A glycine set within a helix leaves an opening in the target's surface where a side chain would otherwise stand. The target is a DsrE family protein from Rhodospirillales, and the binder is a nanobody (VHH). All structures and binding effects described here are computed, and none is measured.

Target sequence: MMRVMGITLADRSFERAHHAFVLAAGALALGREVVLFGGGLSVAALCRDWSSLDDVGLDQMFQSRGVAGFETLRSAIFELGGEVLACEAGMKASGLTQADLCPSVRICGVTTFLERTIDAQILSL

Starting nanobody: QLQLVESGGGLVQAGGSMRLSCAASRNIVFYPIGWHRQAPGKQRELVAKILGKRTSYADSVKGRFTISRDNTKNTVYLQMNSLKVEDTAVYYCAAKYIFTGDEYWGQGTQVTVSS

Predicted complex (target, then binder):
Amino acid sequence: MMRVMGITLADRSFERAHHAFVLAAGALALGREVVLFGGGLSVAALCRDWSSLDDVGLDQMFQSRGVAGFETLRSAIFELGGEVLACEAGMKASGLTQADLCPSVRICGVTTFLERTIDAQILSL
Amino acid sequence: QLQLVESGGGLVQAGGSMRLSCAASRNIVFYPIGWHRQAPGKQRELVAKILGKRTSYADSVKGRFTISRDNTKNTVYLQMNSLKVEDTAVYYCAAKYIFTGDEYWGQGTQVTVSS
Repeated sequence: MMRVMGITLADRSFERAHHAFVLAAGALALGREVVLFGGGLSVAALCRDWSSLDDVGLDQMFQSRGVAGFETLRSAIFELGGEVLACEAGMKASGLTQADLCPSVRICGVTTFLERTIDAQILSL
Repeated sequence: QLQLVESGGGLVQAGGSMRLSCAASRNIVFYPIGWHRQAPGKQRELVAKILGKRTSYADSVKGRFTISRDNTKNTVYLQMNSLKVEDTAVYYCAAKYIFTGDEYWGQGTQVTVSS
């Protein structure tokens, strides 16, 4: 039995979000269940328009050097059935609503993440 | 480099069935893999895709085609039932590595559906 992987993000770093997506997509491809929680200002990484992240210019640089881009990794997570959660407090702090998020992202409190990840492997980026 | 080799194509009568195979030269766990087809004079189109346990299909083949994978054999299959003349095409297996986006293509296998 493979453990659930819980992944948390907390800030607007493009690079941290990108790496979290690498880990999430990899774990899902191995058959693990993944719960990805965007806490604090990291909810920006879960929006359709993610241009408010810090250092977004890295995305084009990554792709030019053979690293999968932000959208590519995010699409894989959704296609693989990753559970993607946006922190309600972070949404309020950022002035965002459900309409700003990618369609399959669910708004919830941190208690939902903690309940979903009892006994999970936890990664905090 | 990932190498892909398609097999199983040929001639079949309309209403018949056929199974295509795509043998990969290495483990395919981190590769979304799709079957594409190209009919004469038409653009190549995605027919079916598999990543992990999730599958998707073009509307034109839903209910008739089934994609599956056997990771122990590094092989992806396309089961094609209730074949129609318009399914006639060269079928290509393609894979994309999730961490780089690099794409790999097979040489294709001809499927011809006669009425």

Residues are numbered sequentially along each chain, not by an antibody scheme, and every mutation is in the binder. At the start, its CDR1 and CDR3 loops meet the target helix around that glycine, Gly26. CDR3 also reaches the target loop from Gly66 to Ala68, while CDR2 faces target Glu79 and Leu80. This design is the first running best.

## Mutant 1

Binder Val29 rests against target Leu30, and binder Thr100 against target Gly66. What happens when Val29Leu and Thr100Trp enlarge both?

The pair is disfavored by the calculation. The mutant cannot be placed reliably on the target, so crowding is only a guess, and neither mutation can be singled out.

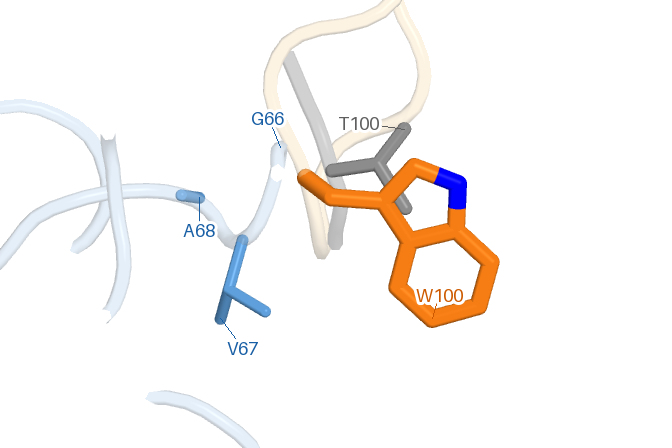
Thr100Trp beside target Gly66, Val67 and Ala68, with the old side chain gray, the new one orange and target residues blue. Dashes in these pictures mark polar contacts in a single prediction; the text goes by what most predictions agree on, which may be fewer bonds.

## Mutant 2

Binder Leu51 lies against target Leu80. How does Leu51Arg, which brings a positive charge, fare?

It is predicted to be neutral, and leucine stays. The arginine contacts target Glu79 and Leu80 and hydrogen-bonds to the Glu79 backbone. The cost of partly burying a charge may offset that bond.

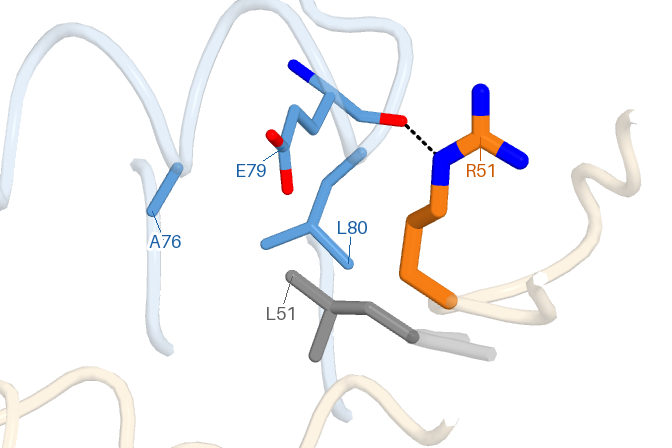
Leu51Arg with target Ala76, Glu79 and Leu80.

## Mutant 3

In CDR3, Ile98 sits on target Ala25. What does an aromatic ring do here, in Ile98Phe?

This mutant scores below the running best. Its placement is uncertain, but a rigid ring may be too bulky for the space between the target's helices.

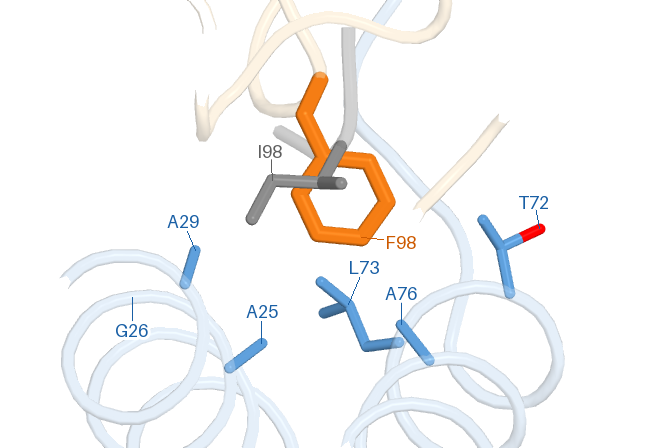
Ile98Phe among target Ala25, Ala29, Leu73 and Ala76.

## Mutant 4

Binder Val29 touches target Leu30, while binder Phe99 covers target Val22 and Gly26 and shares a backbone hydrogen bond with Ala68. What follows from Val29Trp with Phe99Ile?

The combination is predicted to be deleterious. No dependable arrangement of the complex emerges. Losing the flat ring over the glycine is a plausible cause, though the bulky tryptophan could equally be responsible.

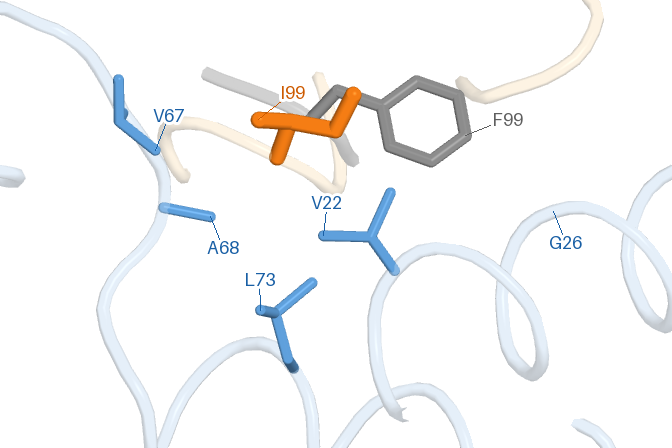
Phe99Ile near target Val22, Gly26 and Ala68.

## Mutant 5

What if Ile98Val trims a carbon from the binder side chain that meets target Ala25?

The calculation disfavors it. There is no trustworthy model of its contacts, though valine may be too short to fill the space.

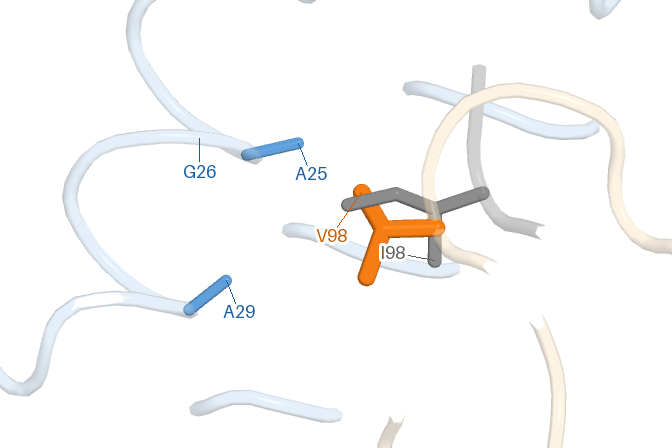
Ile98Val with target Ala25, Gly26 and Ala29.

## Mutant 6

Leu51Ile and Ile98Leu change the branching, but not the size, of the residues touching target Leu80 and Ala25, respectively. How does the pair compare?

It scores above the starting design and becomes the running best. Binder Ile51 contacts target Glu79 as well as Leu80, and binder Leu98 lightly brushes target Ala25, Ala29, Ala68, Leu73, Ala76 and Leu80. Binder Arg54 loses its hydrogen bond to the Leu80 backbone. The new shapes may suit this largely nonpolar surface better, but neither mutation can take the credit alone.

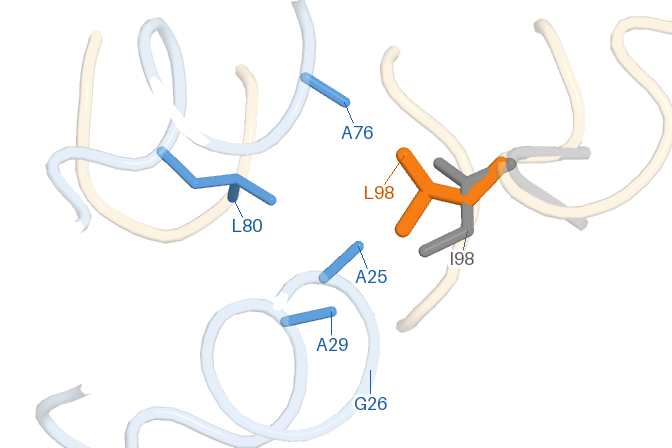
Ile98Leu among target Ala25, Ala29, Ala76 and Leu80.

## Mutant 7

Binder Phe30 spreads across target Gly26, Ala29 and Leu30. What is the effect of Phe30Leu, nonpolar but smaller?

The mutation is predicted to be deleterious. Leucine only grazes target Gly26 and Ala29. Binder Val29 also loses a contact with target Ala29, and binder Thr100 with target Gly66. A broad ring probably covers these small helix residues more fully.

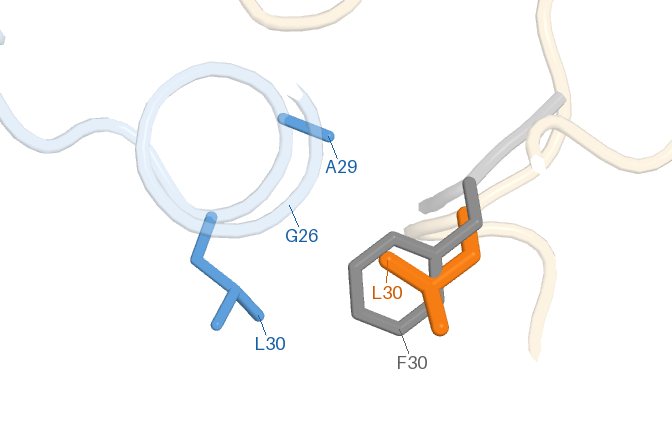
Phe30Leu facing target Gly26, Ala29 and Leu30.

## Mutant 8

Phe30Asn puts an amide in place of that same ring, and Ile51Val shortens the residue against target Glu79 and Leu80. Where does this mutant land?

It scores far below the running best. The calculation settles on no reliable placement. Both mutations remove nonpolar surface, which may explain the drop, but their shares are unknown.

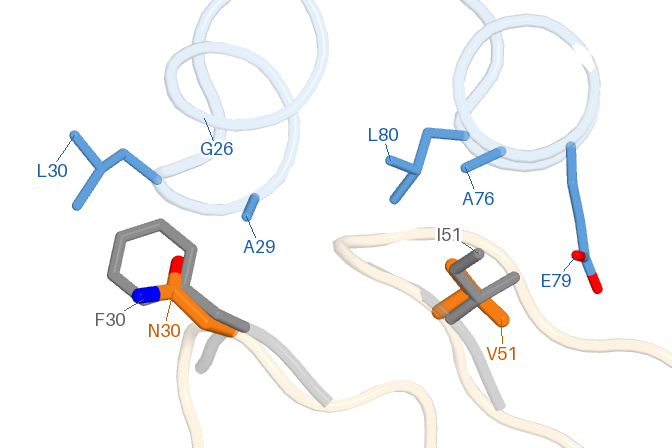
Ile51Val and Phe30Asn with target Gly26, Ala29, Leu30, Glu79 and Leu80.

## Mutant 9

How does Phe30His fare, swapping the ring over target Gly26, Ala29 and Leu30 for a smaller, polar one?

It is disfavored by the calculation. Histidine stays against target Gly26 and Ala29 and hydrogen-bonds to the Gly26 backbone, but gives up target Leu30. The bond apparently does not repay the lost nonpolar contact.

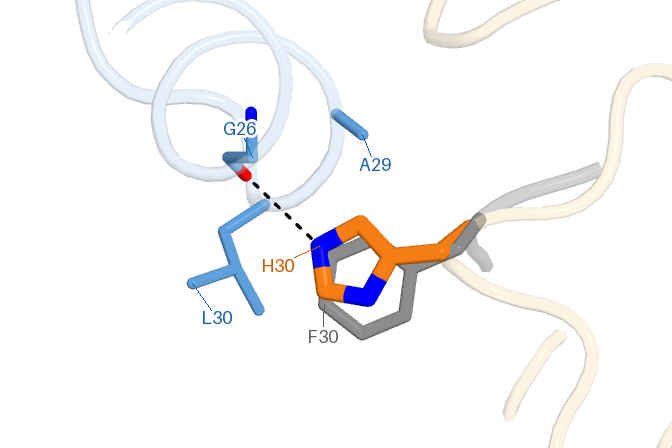
Phe30His beside target Gly26, Ala29 and Leu30.

## Mutant 10

Binder Gly52 just reaches target Leu80. What results when Gly52Tyr accompanies Phe30Ile, which replaces the ring over target Gly26?

Together they are predicted to be strongly deleterious. The new contacts cannot be modelled with confidence. Losing the ring would fit the Phe30Leu result, though tyrosine might also strain CDR2 where glycine gives flexibility.

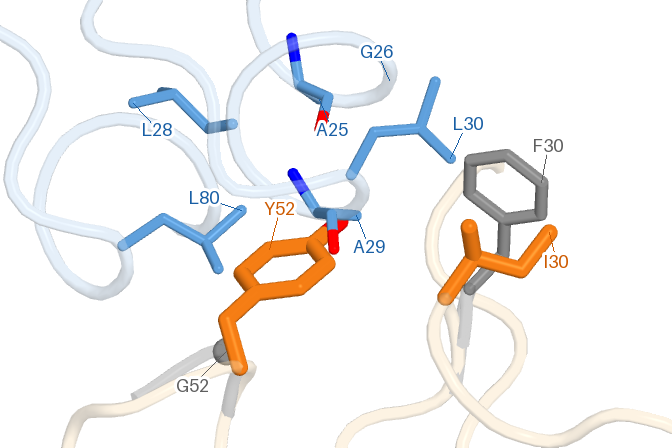
Phe30Ile and Gly52Tyr, overlaid on the earlier design's pose, with target Gly26, Ala29, Leu30 and Leu80.

## Mutant 11

Binder Phe30 and Phe99 both touch target Gly26, with Phe99 also meeting target Val22. What comes of adding a hydroxyl to each, through Phe30Tyr and Phe99Tyr?

The double mutant scores below the running best. Binder Tyr30 keeps the old contacts. Binder Tyr99 retains the backbone bond to target Ala68, lies against Val22 and Leu73, and hydrogen-bonds to the Val22 and Gly26 backbones. Stripping water from either hydroxyl may cost more than these bonds return.

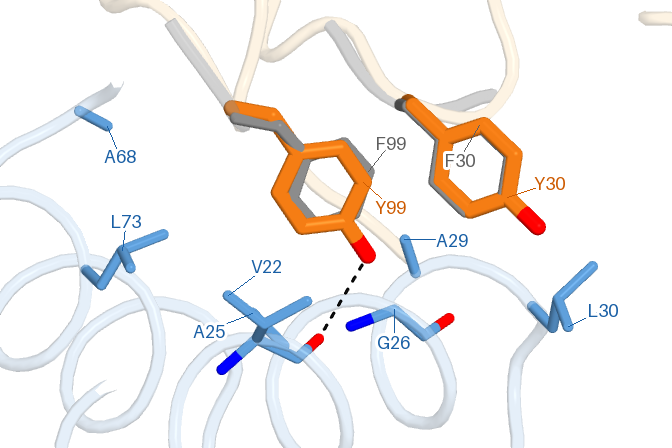
Phe99Tyr and Phe30Tyr with target Val22, Gly26, Leu30, Ala68 and Leu73.

## Mutant 12

Binder Lys53 has no lasting contact with the target. Does reversing its charge with Lys53Asp matter?

The change is predicted to be neutral and is not kept. Aspartate makes no lasting contact either, suggesting that both face solvent.

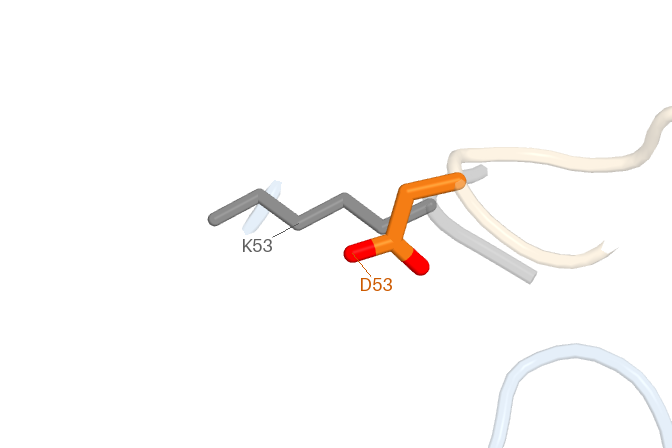
Lys53Asp, with no target residue near enough to draw.

## Mutant 13

Pro32, in CDR1, likewise makes no consistent contact with the target. What does Pro32Ala do?

It is favored by the calculation and joins the running best. Alanine also stays clear of the target, but binder Lys53 now touches target Gly31 and hydrogen-bonds to its backbone, while binder Arg54 leaves target Gly81. Releasing proline's backbone constraint may let the loops settle differently.

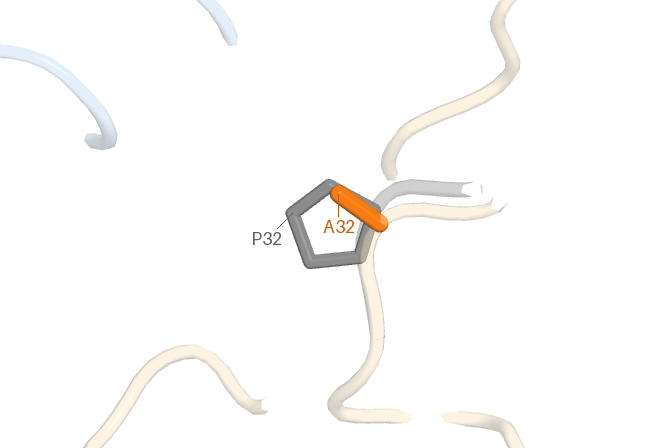
Pro32Ala, with no target residue within drawing range.

## Mutant 14

With binder Lys53 now bonded to the backbone of target Gly31, how does Lys53Asp fare?

It scores level with the running best, so lysine remains. Aspartate loses both the bond and the contact with Gly31, which suggests that they contribute little.

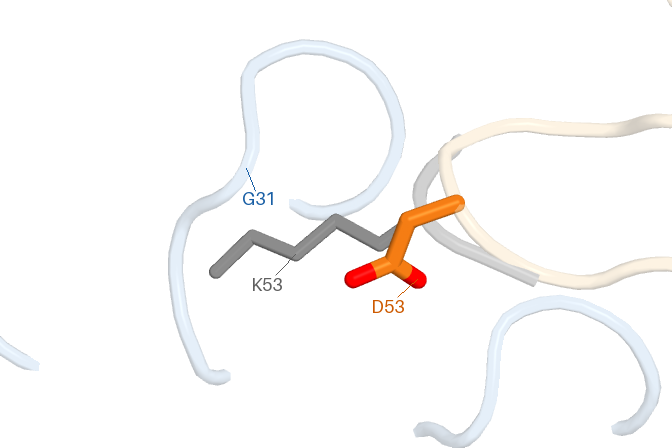
Lys53Asp near target Gly31.

## Mutant 15

Binder Gly101 only skims target Ala68. What happens when Gly101Thr gives it a side chain?

The mutation is predicted to be beneficial and is carried forward. Threonine rests on target Gly66, and their backbones form a hydrogen bond. Binder Thr100 gives up Gly66, and binder Lys53 loses its contact and bond with target Gly31. Since the new bond uses main-chain atoms, threonine may help by steadying CDR3 in a suitable shape.

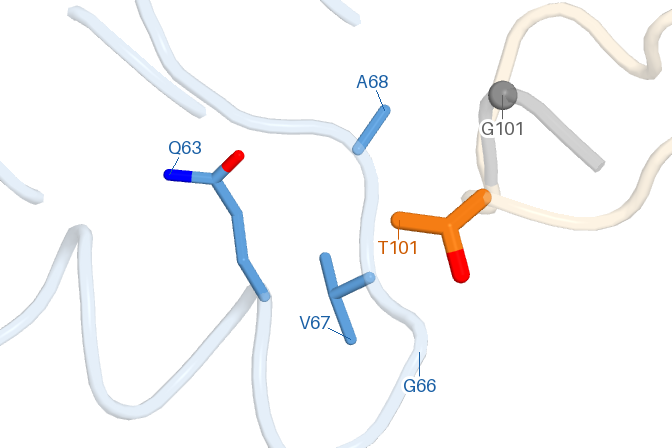
Gly101Thr alongside target Gln63, Gly66, Val67 and Ala68.

## Mutant 16

Binder Arg54 leans on target Leu80, next to the acidic Glu79. What does the charge reversal Arg54Glu bring?

The calculation is indifferent, and arginine stays. Glutamate leans on Leu80 too, so this contact probably depends on the side chain's carbon stem more than its charge.

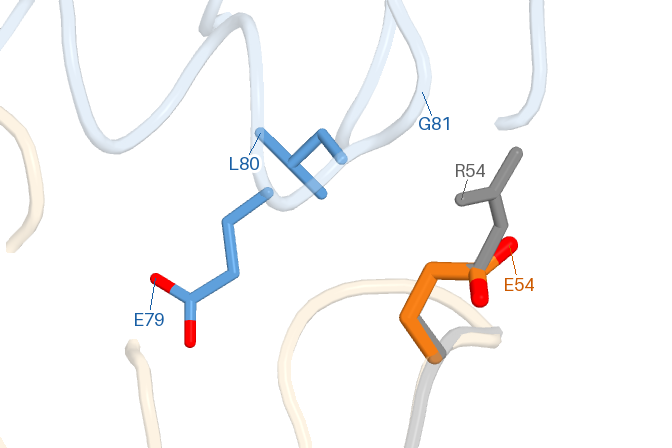
Arg54Glu with target Glu79, Leu80 and Gly81.

## Mutant 17

Binder Ile51 contacts target Glu79 and Leu80. How does the larger Ile51Phe compare?

It scores about the same as the running best and is not adopted. The ring keeps those contacts and adds target Ala76, while binder Leu98 settles against target Ala25. The position seems to have room to spare, but the extra contact brings no predicted gain.

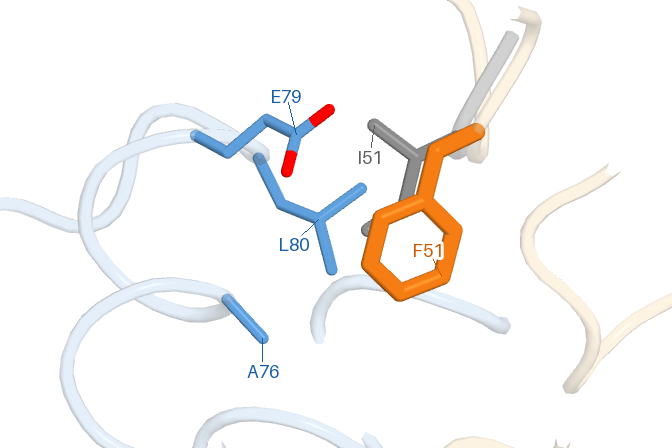
Ile51Phe beside target Ala76, Glu79 and Leu80.

## Mutant 18

Ile51Leu restores the original residue beside target Glu79 and Leu80, and Leu98Asn replaces the leucine that brushes target Ala25, Leu73 and their neighbors. What is the result?

The calculation strongly disfavors the pair. Binder Leu51 contacts target Ala76, Glu79 and Leu80, binder Asn98 only grazes target Ala29, Ala68 and Leu73, and binder Arg54 shifts from Leu80 to Glu79. Because position 51 tolerates varied residues, an amide in nonpolar surroundings is the likelier cause, although it is not tested alone.

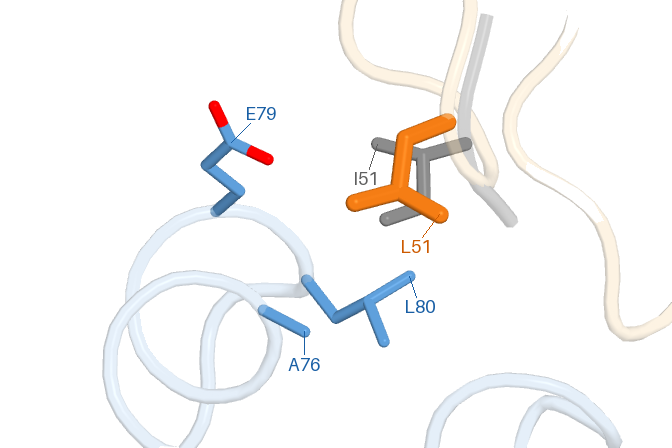
Ile51Leu with target Ala76, Glu79 and Leu80.

## The overall best

The best design carries Pro32Ala, Leu51Ile, Ile98Leu and Gly101Thr. It scores far above the start, and its interface is predicted with confidence.

Final nanobody: QLQLVESGGGLVQAGGSMRLSCAASRNIVFYAIGWHRQAPGKQRELVAKIIGKRTSYADSVKGRFTISRDNTKNTVYLQMNSLKVEDTAVYYCAAKYLFTTDEYWGQGTQVTVSS

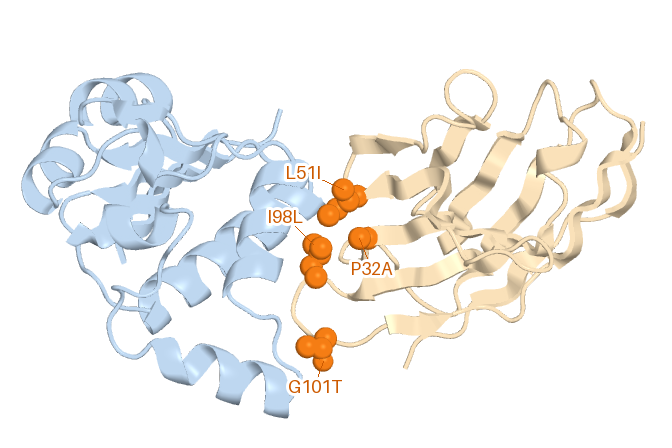
The whole final complex, with the target pale blue, the binder pale orange and side chains that differ from the start as orange spheres.

## What this target wants

The predictions favor phenylalanine at binder positions 30 and 99, covering target Gly26 and its nonpolar neighbors, although position 99 is only varied alongside other mutations. They favor a medium-sized nonpolar residue at 98, best seen as leucine paired with Ile51, and alanine over proline at 32. Binder Phe99 and Thr101 make backbone hydrogen bonds to target Ala68 and Gly66, respectively. In CDR2, Lys49 keeps a salt bridge to target Glu79 whose importance is untested, while positions 51 and 54 touch target Leu80 and accept quite different side chains.

The predictions argue against replacing binder Phe30, against phenylalanine, valine and probably asparagine at 98, and against adding polar groups over the helix at target Gly26, even when they form hydrogen bonds.